Swaps in a nanobody against a Weissella copper-binding protein

Target, a copper-binding protein from Weissella (possibly one domain of it): MANFKVTMQLDDLSCPSCMIKIQKALTGQPGLSKLNVLFNASKIKLVLDDTANNIENIQNILNHLGYPVQKVTVKE

Starting nanobody and first template, numbered sequentially: QVQLQESGGGSVQPGGSLTLSCAASGYIDRIEAMGWFRQAPGKENEGVAAIIISKGRITYADSVKGRFTISRDNAKDTVYLRMNSLKPEDTAIYYCASEIRLSEDEDYKWYWGQGTQVTVSS

Computed backbone of the complex, before any changes:
Amino acid sequence: MANFKVTMQLDDLSCPSCMIKIQKALTGQPGLSKLNVLFNASKIKLVLDDTANNIENIQNILNHLGYPVQKVTVKE
Amino acid sequence: QVQLQESGGGSVQPGGSLTLSCAASGYIDRIEAMGWFRQAPGKENEGVAAIIISKGRITYADSVKGRFTISRDNAKDTVYLRMNSLKPEDTAIYYCASEIRLSEDEDYKWYWGQGTQVTVSS
């Protein structure tokens, strides 16, 4: 079992509610912890348990909300 | 830790104006963004306006564009929200919030004030 440190780079966040919308959408997802939405840098950082969730699912959620992911960085 | 203190809330008639202020103390040299959020009864928290300090970028909710103006003083520890042409739907508790850099490794955290009530009614 491994927990991965994930950073997702988004397009520049252009609305003040973007942080809240992203936070709300991801908080209920299994396998995600230490979720941090960086408004100034337009990044999302989290810890992923890959037995309970996966990067593709997270990206799909963000894409459907209108926050396309430009780059994903993963560290163990 | 940072502390945020809002002031300037109150009651006004539709079409009126108010200016909110938010004074920050502690960690002020680590402030990366400051902004205003609001929550009306029975509604979700909504971002109203924000300043990204390093870029000087200002953003507004569509519902307040052209009516509200966010600004910051030269001391970089106080942010203001000037609210013009107020409508009943602007009635809410308004919160000041600040994004604070905790380390150089992109470890940031949002801190929130206690809130100040704005009521717009006849």
């Amino acid at each position: 079992m491994a927990n991965f440190k994930v950073t997702m780079q988004l397009d520049d966040l252009s609305c003040p509610s973007c942080m809240i919308k992203i936070q709300k959408a991801l908080t209920g997802q299994p396998g995600l912890s230490k979720l941090n939405v960086l408004f100034n840098a337009s990044k999302i950082k989290l810890v992923l348990d890959d037995t309970a969730n996966n990067i593709e699912n997270i990206q799909n959620i963000l894409n459907h909300l209108g926050y396309p992911v430009q780059k994903v960085t993963v560290k163990e | 830790q940072v502390q945020l203190q809002e002031s300037g809330g109150g009651s006004v008639q539709p079409g009126g104006s108010l200016t909110l202020s938010c004074a920050a103390s502690g960690y002020i040299d680590r402030i990366e963004a400051m902004g205003w959020f609001r929550q009306a009864p029975g509604k979700e928290n909504e971002g109203v306006a924000a300043i990204i300090i390093s870029k000087g970028r200002i953003t507004y909710a569509d519902s307040v564009k052209g009516r509200f103006t966010i600004s910051r003083d030269n001391a970089k520890d106080t942010v203001y929200l000037r609210m013009n042409s107020l409508k009943p739907e602007d009635t809410a508790i308004y919160y000041c919030a600040s994004e604070i850099r905790l380390s150089e490794d992109e470890d940031y955290k949002w801190y929130w004030g206690q809130g100040t009530q704005v009521t717009v009614s006849s």

All structures and changes in binding described here are predictions, not measurements.

1. Problem: What do D107L and Y108W do in the binder's CDR3? Solution: Predicted binding is reduced. In the template, Asp107 grazes target Asn36, while Tyr108 hydrogen-bonds to that residue through its backbone and lies against target Leu38 and Asn40. Tryptophan may be too bulky here, but the mutant cannot be placed reliably.

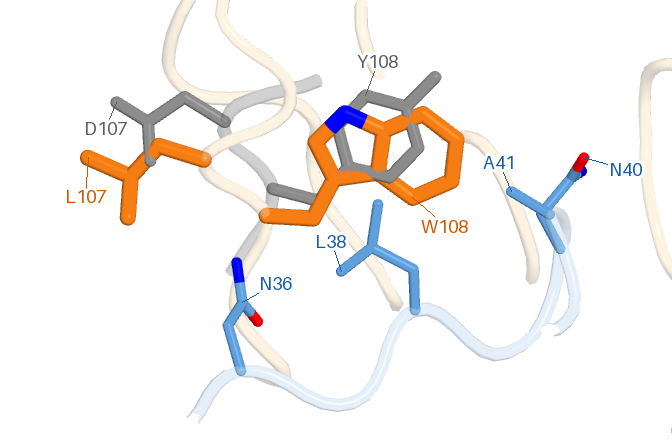
Y108W and D107L near target Asn36, Leu38 and Asn40, with old side chains gray, new ones orange and target residues blue. Dashes in these pictures mark polar contacts in a single prediction; the text goes by what most predictions agree on, which may be fewer bonds.

2. Problem: How does the template respond to E32Y in CDR1 and E106D in CDR3? Solution: Predicted binding is essentially unchanged. Tyr32 still touches target Asn40, to which binder Glu99 gains a hydrogen bond. The shorter Asp106 keeps target Leu38 but trades a salt bridge with Lys43 for contact with Lys45. Neither swap is kept.

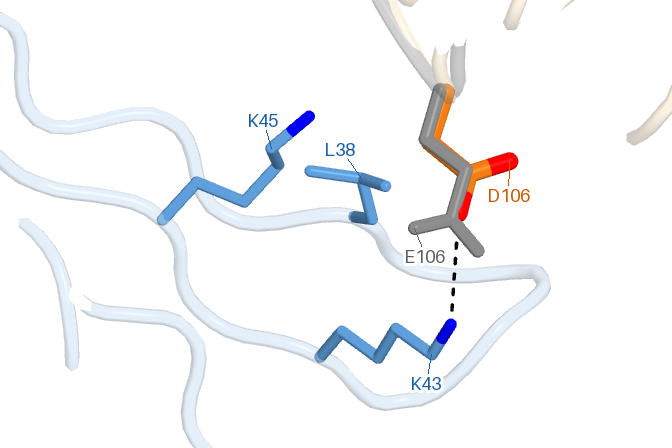
E106D beside target Leu38, Lys43 and Lys45.

3. Problem: What follows from T59E in CDR2, with E99F and Y108M in CDR3? Solution: They are predicted to diminish binding sharply. Thr59 normally rests against target Ser14 and Pro16, and Glu99 hydrogen-bonds to the backbone of target Phe39 and Asn40. Phenylalanine cannot make those bonds, a plausible cost, though the mutant's position is uncertain.

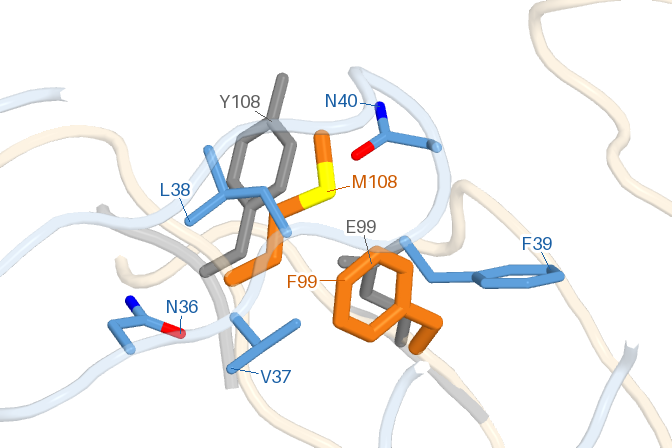
E99F and Y108M, overlaid on the template's pose, near target Asn36 to Asn40.

4. Problem: What about E99Q and W110Y, both in CDR3? Solution: Predicted binding stays about level. Gln99 bonds to target Asn40 but lets go of Phe39. Tyr110 keeps target Met19 and replaces tryptophan's packing against Phe39 with hydrogen bonds to the backbone of Val37 and Phe39. Binder Phe37 loses Met19. Gains and losses may cancel, and the template stays.

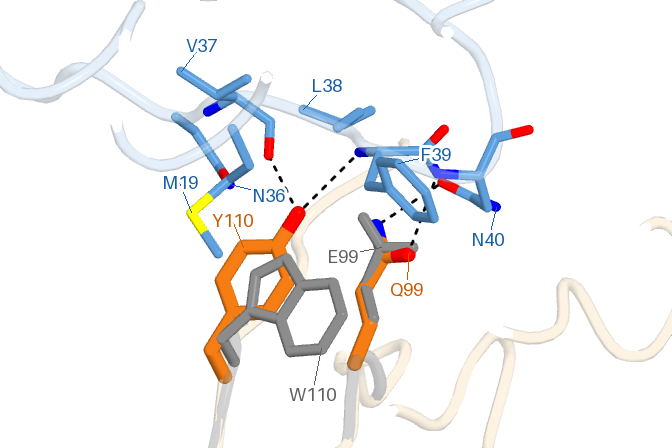
E99Q and W110Y with target Met19, Val37, Phe39 and Asn40.

5. Problem: How do T59S, E99I and Y108T fare? Solution: Predicted binding is greatly reduced. Isoleucine cannot reproduce Glu99's hydrogen bonds, and threonine offers target Leu38 much less surface than Tyr108 does. Both explanations are inferences, since no dependable complex emerges.

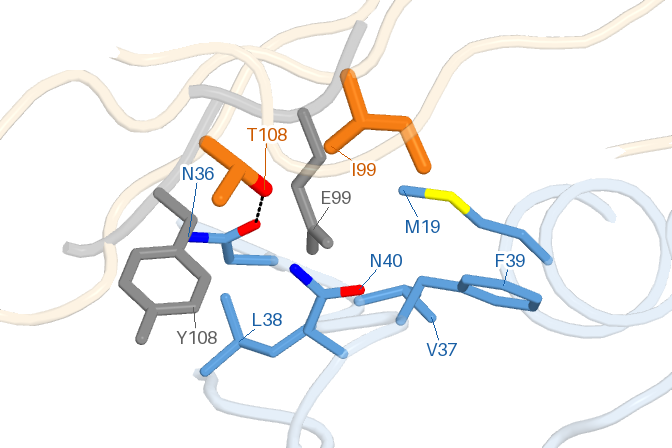
Y108T and E99I near target Met19 and Asn36 to Asn40.

6. Problem: What happens with A50V in CDR2 and W110L? Solution: The pair is predicted to diminish binding. Ala50 and Trp110 both touch target Phe39, and Trp110 also covers Met19. Valine may crowd the former while leucine covers too little, but the new arrangement is unresolved.

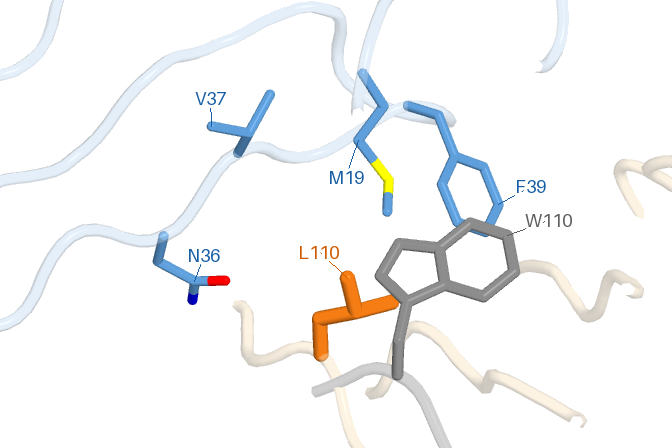
W110L near target Met19, Val37 and Phe39.

7. Problem: What if E99Y and E106W bring aromatic rings into CDR3? Solution: Predicted binding is reduced. The mutant gives up the acid that bonds to the backbone of target Phe39 and Asn40, and the one that pairs with target Lys43. Without a trustworthy pose, neither loss can be singled out.

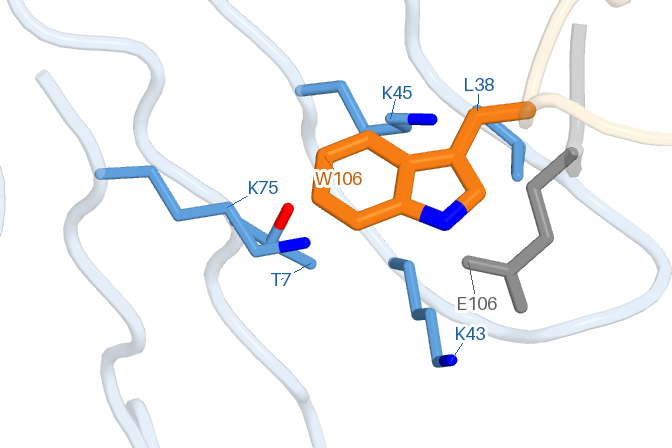
E106W, overlaid on the template's pose, near target Leu38, Lys43 and Lys45.

8. Problem: What is the effect of A50S, E99K and D107E? Solution: Predicted binding falls steeply. Lysine reverses Glu99's charge and cannot accept hydrogen bonds from the target backbone, while serine puts a hydroxyl near target Phe39. Either might matter, but the modelled placement is unreliable.

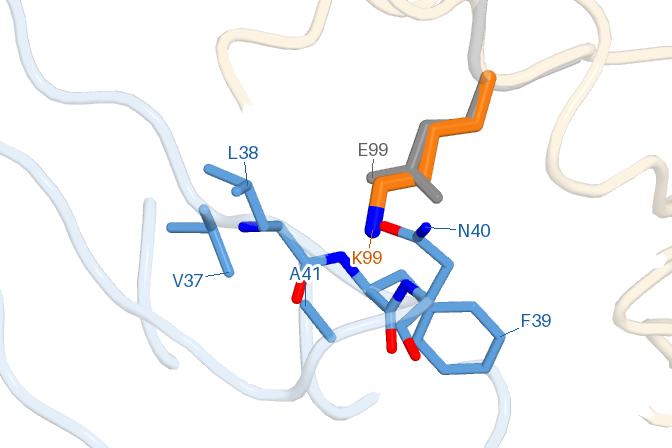
E99K, overlaid on the template's pose, near target Leu38, Phe39 and Asn40.

9. Problem: Where do I52L in CDR2, E99F and D105G in CDR3 lead? Solution: They are predicted to diminish binding. Ile52 sits against target Phe39 and Asn40, and Asp105 bonds through its backbone to target Lys45. Glycine could loosen that loop, and Glu99's carboxylate is again missing, though the new contacts remain unknown.

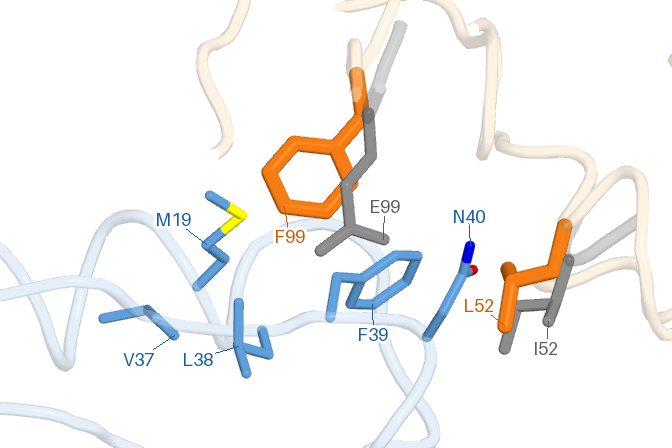
E99F and I52L around target Leu38, Phe39 and Asn40.

10. Problem: What comes of E32A and D107Y? Solution: Together they are predicted to boost binding. Ala32 still meets target Asn40, and binder Glu99 gains a hydrogen bond to it. Tyr107 rests against target Asn36, which aspartate only brushed. The extra Glu99 bond also appeared in mutant 2 without benefit, so the ring's added surface may contribute, although neither swap is isolated. This becomes the template.

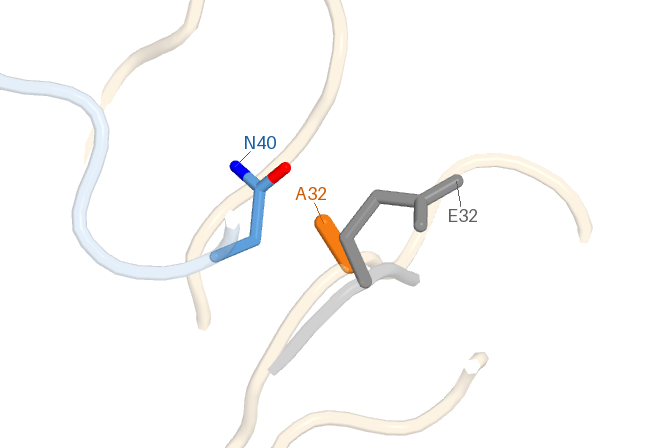
E32A beside target Asn40.

11. Problem: How does this template take I52V, L102I and E106D? Solution: Predicted binding is improved. Val52 retains target Phe39 and Asn40, while binder Arg57 gains hydrogen bonds to their backbone, perhaps because valine leaves more room. Asp106 gives up the salt bridge to target Lys43 and bonds through its backbone to Lys45. Binder Tyr107 now reaches target Lys34. CDR3 position 102 has no lasting target contact before or after. All three swaps carry forward.

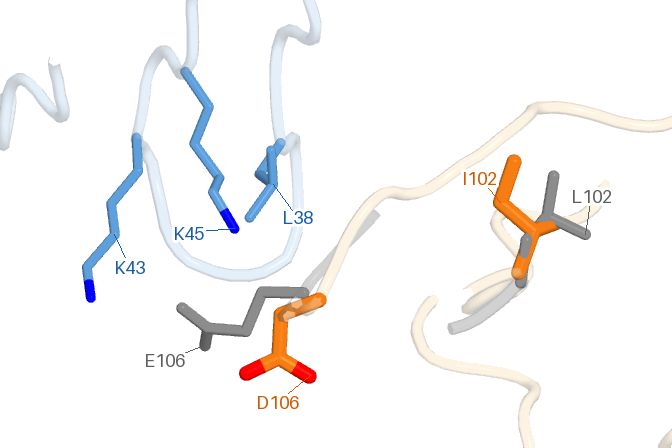
E106D and L102I, with target Leu38, Lys43 and Lys45.

12. Problem: What do A32H, A50F and the CDR2 swap R57D bring? Solution: Predicted binding is much reduced. In the template, Arg57 touches target Asp12 and hydrogen-bonds to Ser42 and the backbone of Leu13, Phe39 and Asn40. Aspartate is too short to copy this and may repel Asp12, while Phe50 could crowd target Phe39. No credible pose confirms either idea.

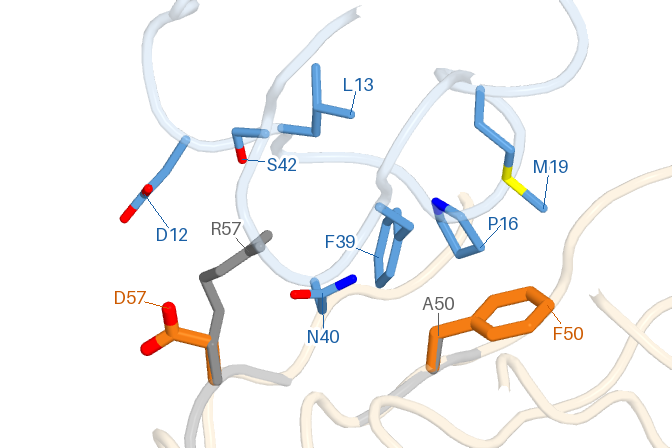
R57D and A50F, overlaid on the template's pose, near target Asp12, Leu13, Phe39, Asn40 and Ser42.

13. Problem: What about A50G, R57A and T59Y, all in CDR2? Solution: They are predicted to diminish binding greatly. Ala57 holds none of arginine's contacts, and Gly50 leaves target Phe39, only skimming Pro16. Tyr59 keeps target Ser14 and Pro16 and exchanges Cys15 for Phe39. Binder Tyr107 loses target Lys34. The missing arginine network seems the likeliest cost.

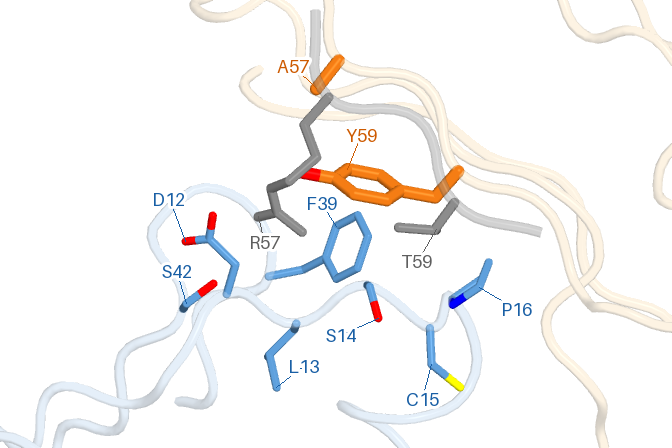
T59Y and R57A near target Asp12 to Pro16, Phe39 and Ser42.

14. Problem: How do R57N and Y108G compare with the template? Solution: Predicted binding drops markedly. Asn57 is polar but apparently too short to engage the target. Gly108 preserves the backbone bond to target Asn36 without covering Leu38 or Asn40. Binder Glu99 picks up Leu38, but Asp106 and Tyr107 lose target Lys45 and Lys34, respectively.

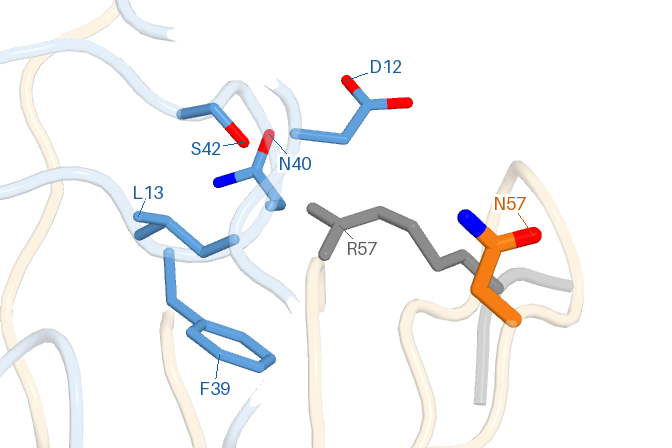
R57N with target Asp12, Leu13, Phe39, Asn40 and Ser42.

15. Problem: What results from R57I, T59N and Y108L? Solution: Predicted binding is strongly reduced. Isoleucine lacks arginine's hydrogen-bond donors, asparagine alters the fit against target Ser14 to Pro16, and leucine removes the ring over target Leu38. The complex is too uncertain to apportion the loss.

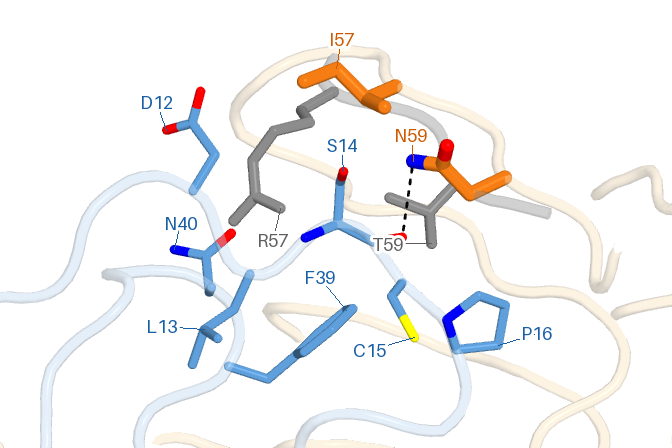
T59N and R57I near target Asp12 to Pro16, Phe39 and Asn40.

16. Problem: What happens with T59L, Y107D and W110Y? Solution: The combination is predicted to diminish binding substantially. Leu59 exchanges target Cys15 for Phe39. Asp107 forms a salt bridge with target Lys45 instead of lying against Lys34 and Asn36, and Tyr110 behaves as in mutant 4. Despite some new contacts elsewhere, binder Arg57 loses its bonds to target Phe39 and Asn40, and Glu99 loses a bond to Asn40. Leucine may be intruding on that network.

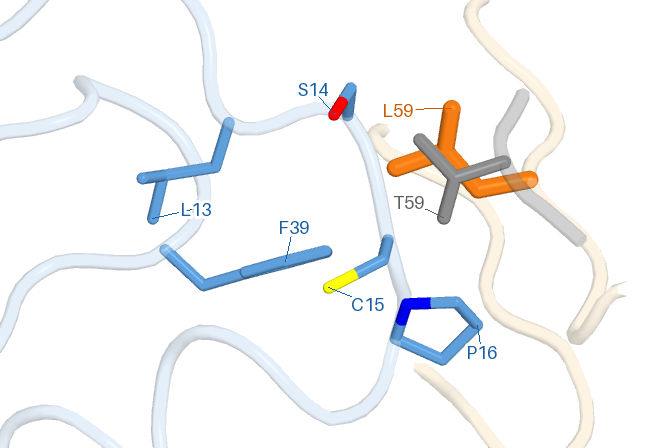
T59L beside target Ser14, Cys15, Pro16 and Phe39.

17. Problem: What do V52K, E99Q and D105A do? Solution: Predicted binding is far weaker, with no reliable pose. Gln99 was tolerated in mutant 4, which shifts suspicion toward Lys52, a long, charged side chain where valine met target Phe39. Ala105 could in principle keep its backbone bond to target Lys45, but the swaps are not separated.

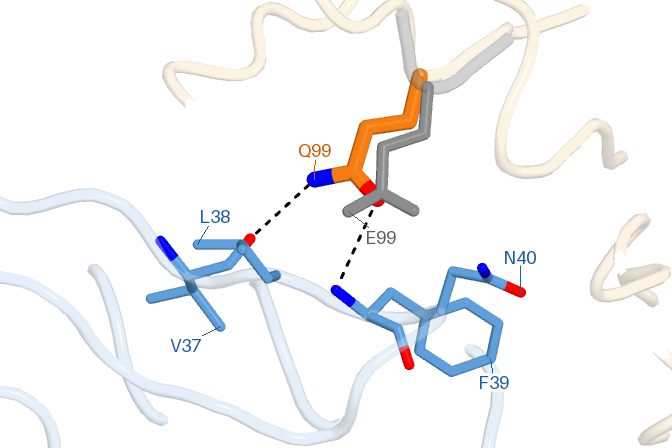
E99Q near target Val37 to Asn40.

The best design is mutant 11, which carries E32A, I52V, L102I, E106D and D107Y. Its predicted binding is greatly improved over the start, and its modelled interface is moderately confident.

Final sequence: QVQLQESGGGSVQPGGSLTLSCAASGYIDRIAAMGWFRQAPGKENEGVAAIVISKGRITYADSVKGRFTISRDNAKDTVYLRMNSLKPEDTAIYYCASEIRISEDDYYKWYWGQGTQVTVSS

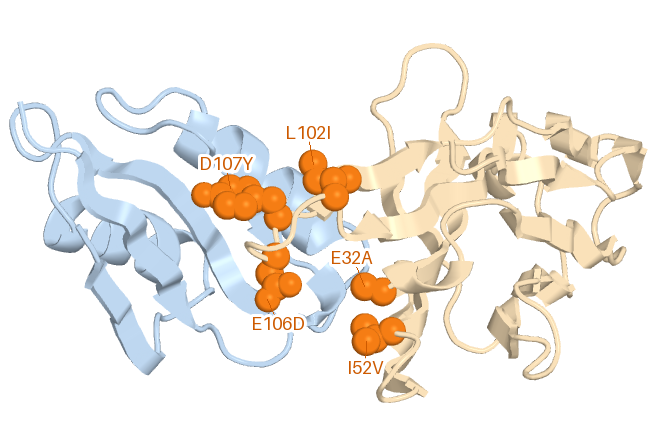
The final complex, with the target pale blue, the binder pale orange and side chains that differ from the start as orange spheres.

What does this target want? The predictions favor a binder that surrounds target Phe39 and Asn40 with compact nonpolar side chains, Ala32, Ala50 and Val52, and supplies hydrogen bonds from Arg57 and Glu99. Position 57 appears to need a long, positive donor, and position 99 an acceptor, with glutamine tolerated in one combination. Small Thr59 suits the target's Ser14 to Pro16 loop.

In CDR3, the predictions favor aromatic rings: Tyr107 against target Lys34 and Asn36, Tyr108 over Leu38, and Trp110 over Met19 and Phe39. The backbone of binder residues 105 and 106 holds target Lys45, while the salt bridge to Lys43 seems dispensable. In the unvaried framework, Phe37 meets target Met19 and Ile20, Glu44 pairs with Lys24, and Gly47 bonds to Ser17.

The predictions argue against replacing Arg57, Thr59 or Tyr108, putting hydrophobic or positive residues at 99, and adding bulk at 50 or charge at 52. Every mutant combines swaps, so these preferences for single positions remain inferences.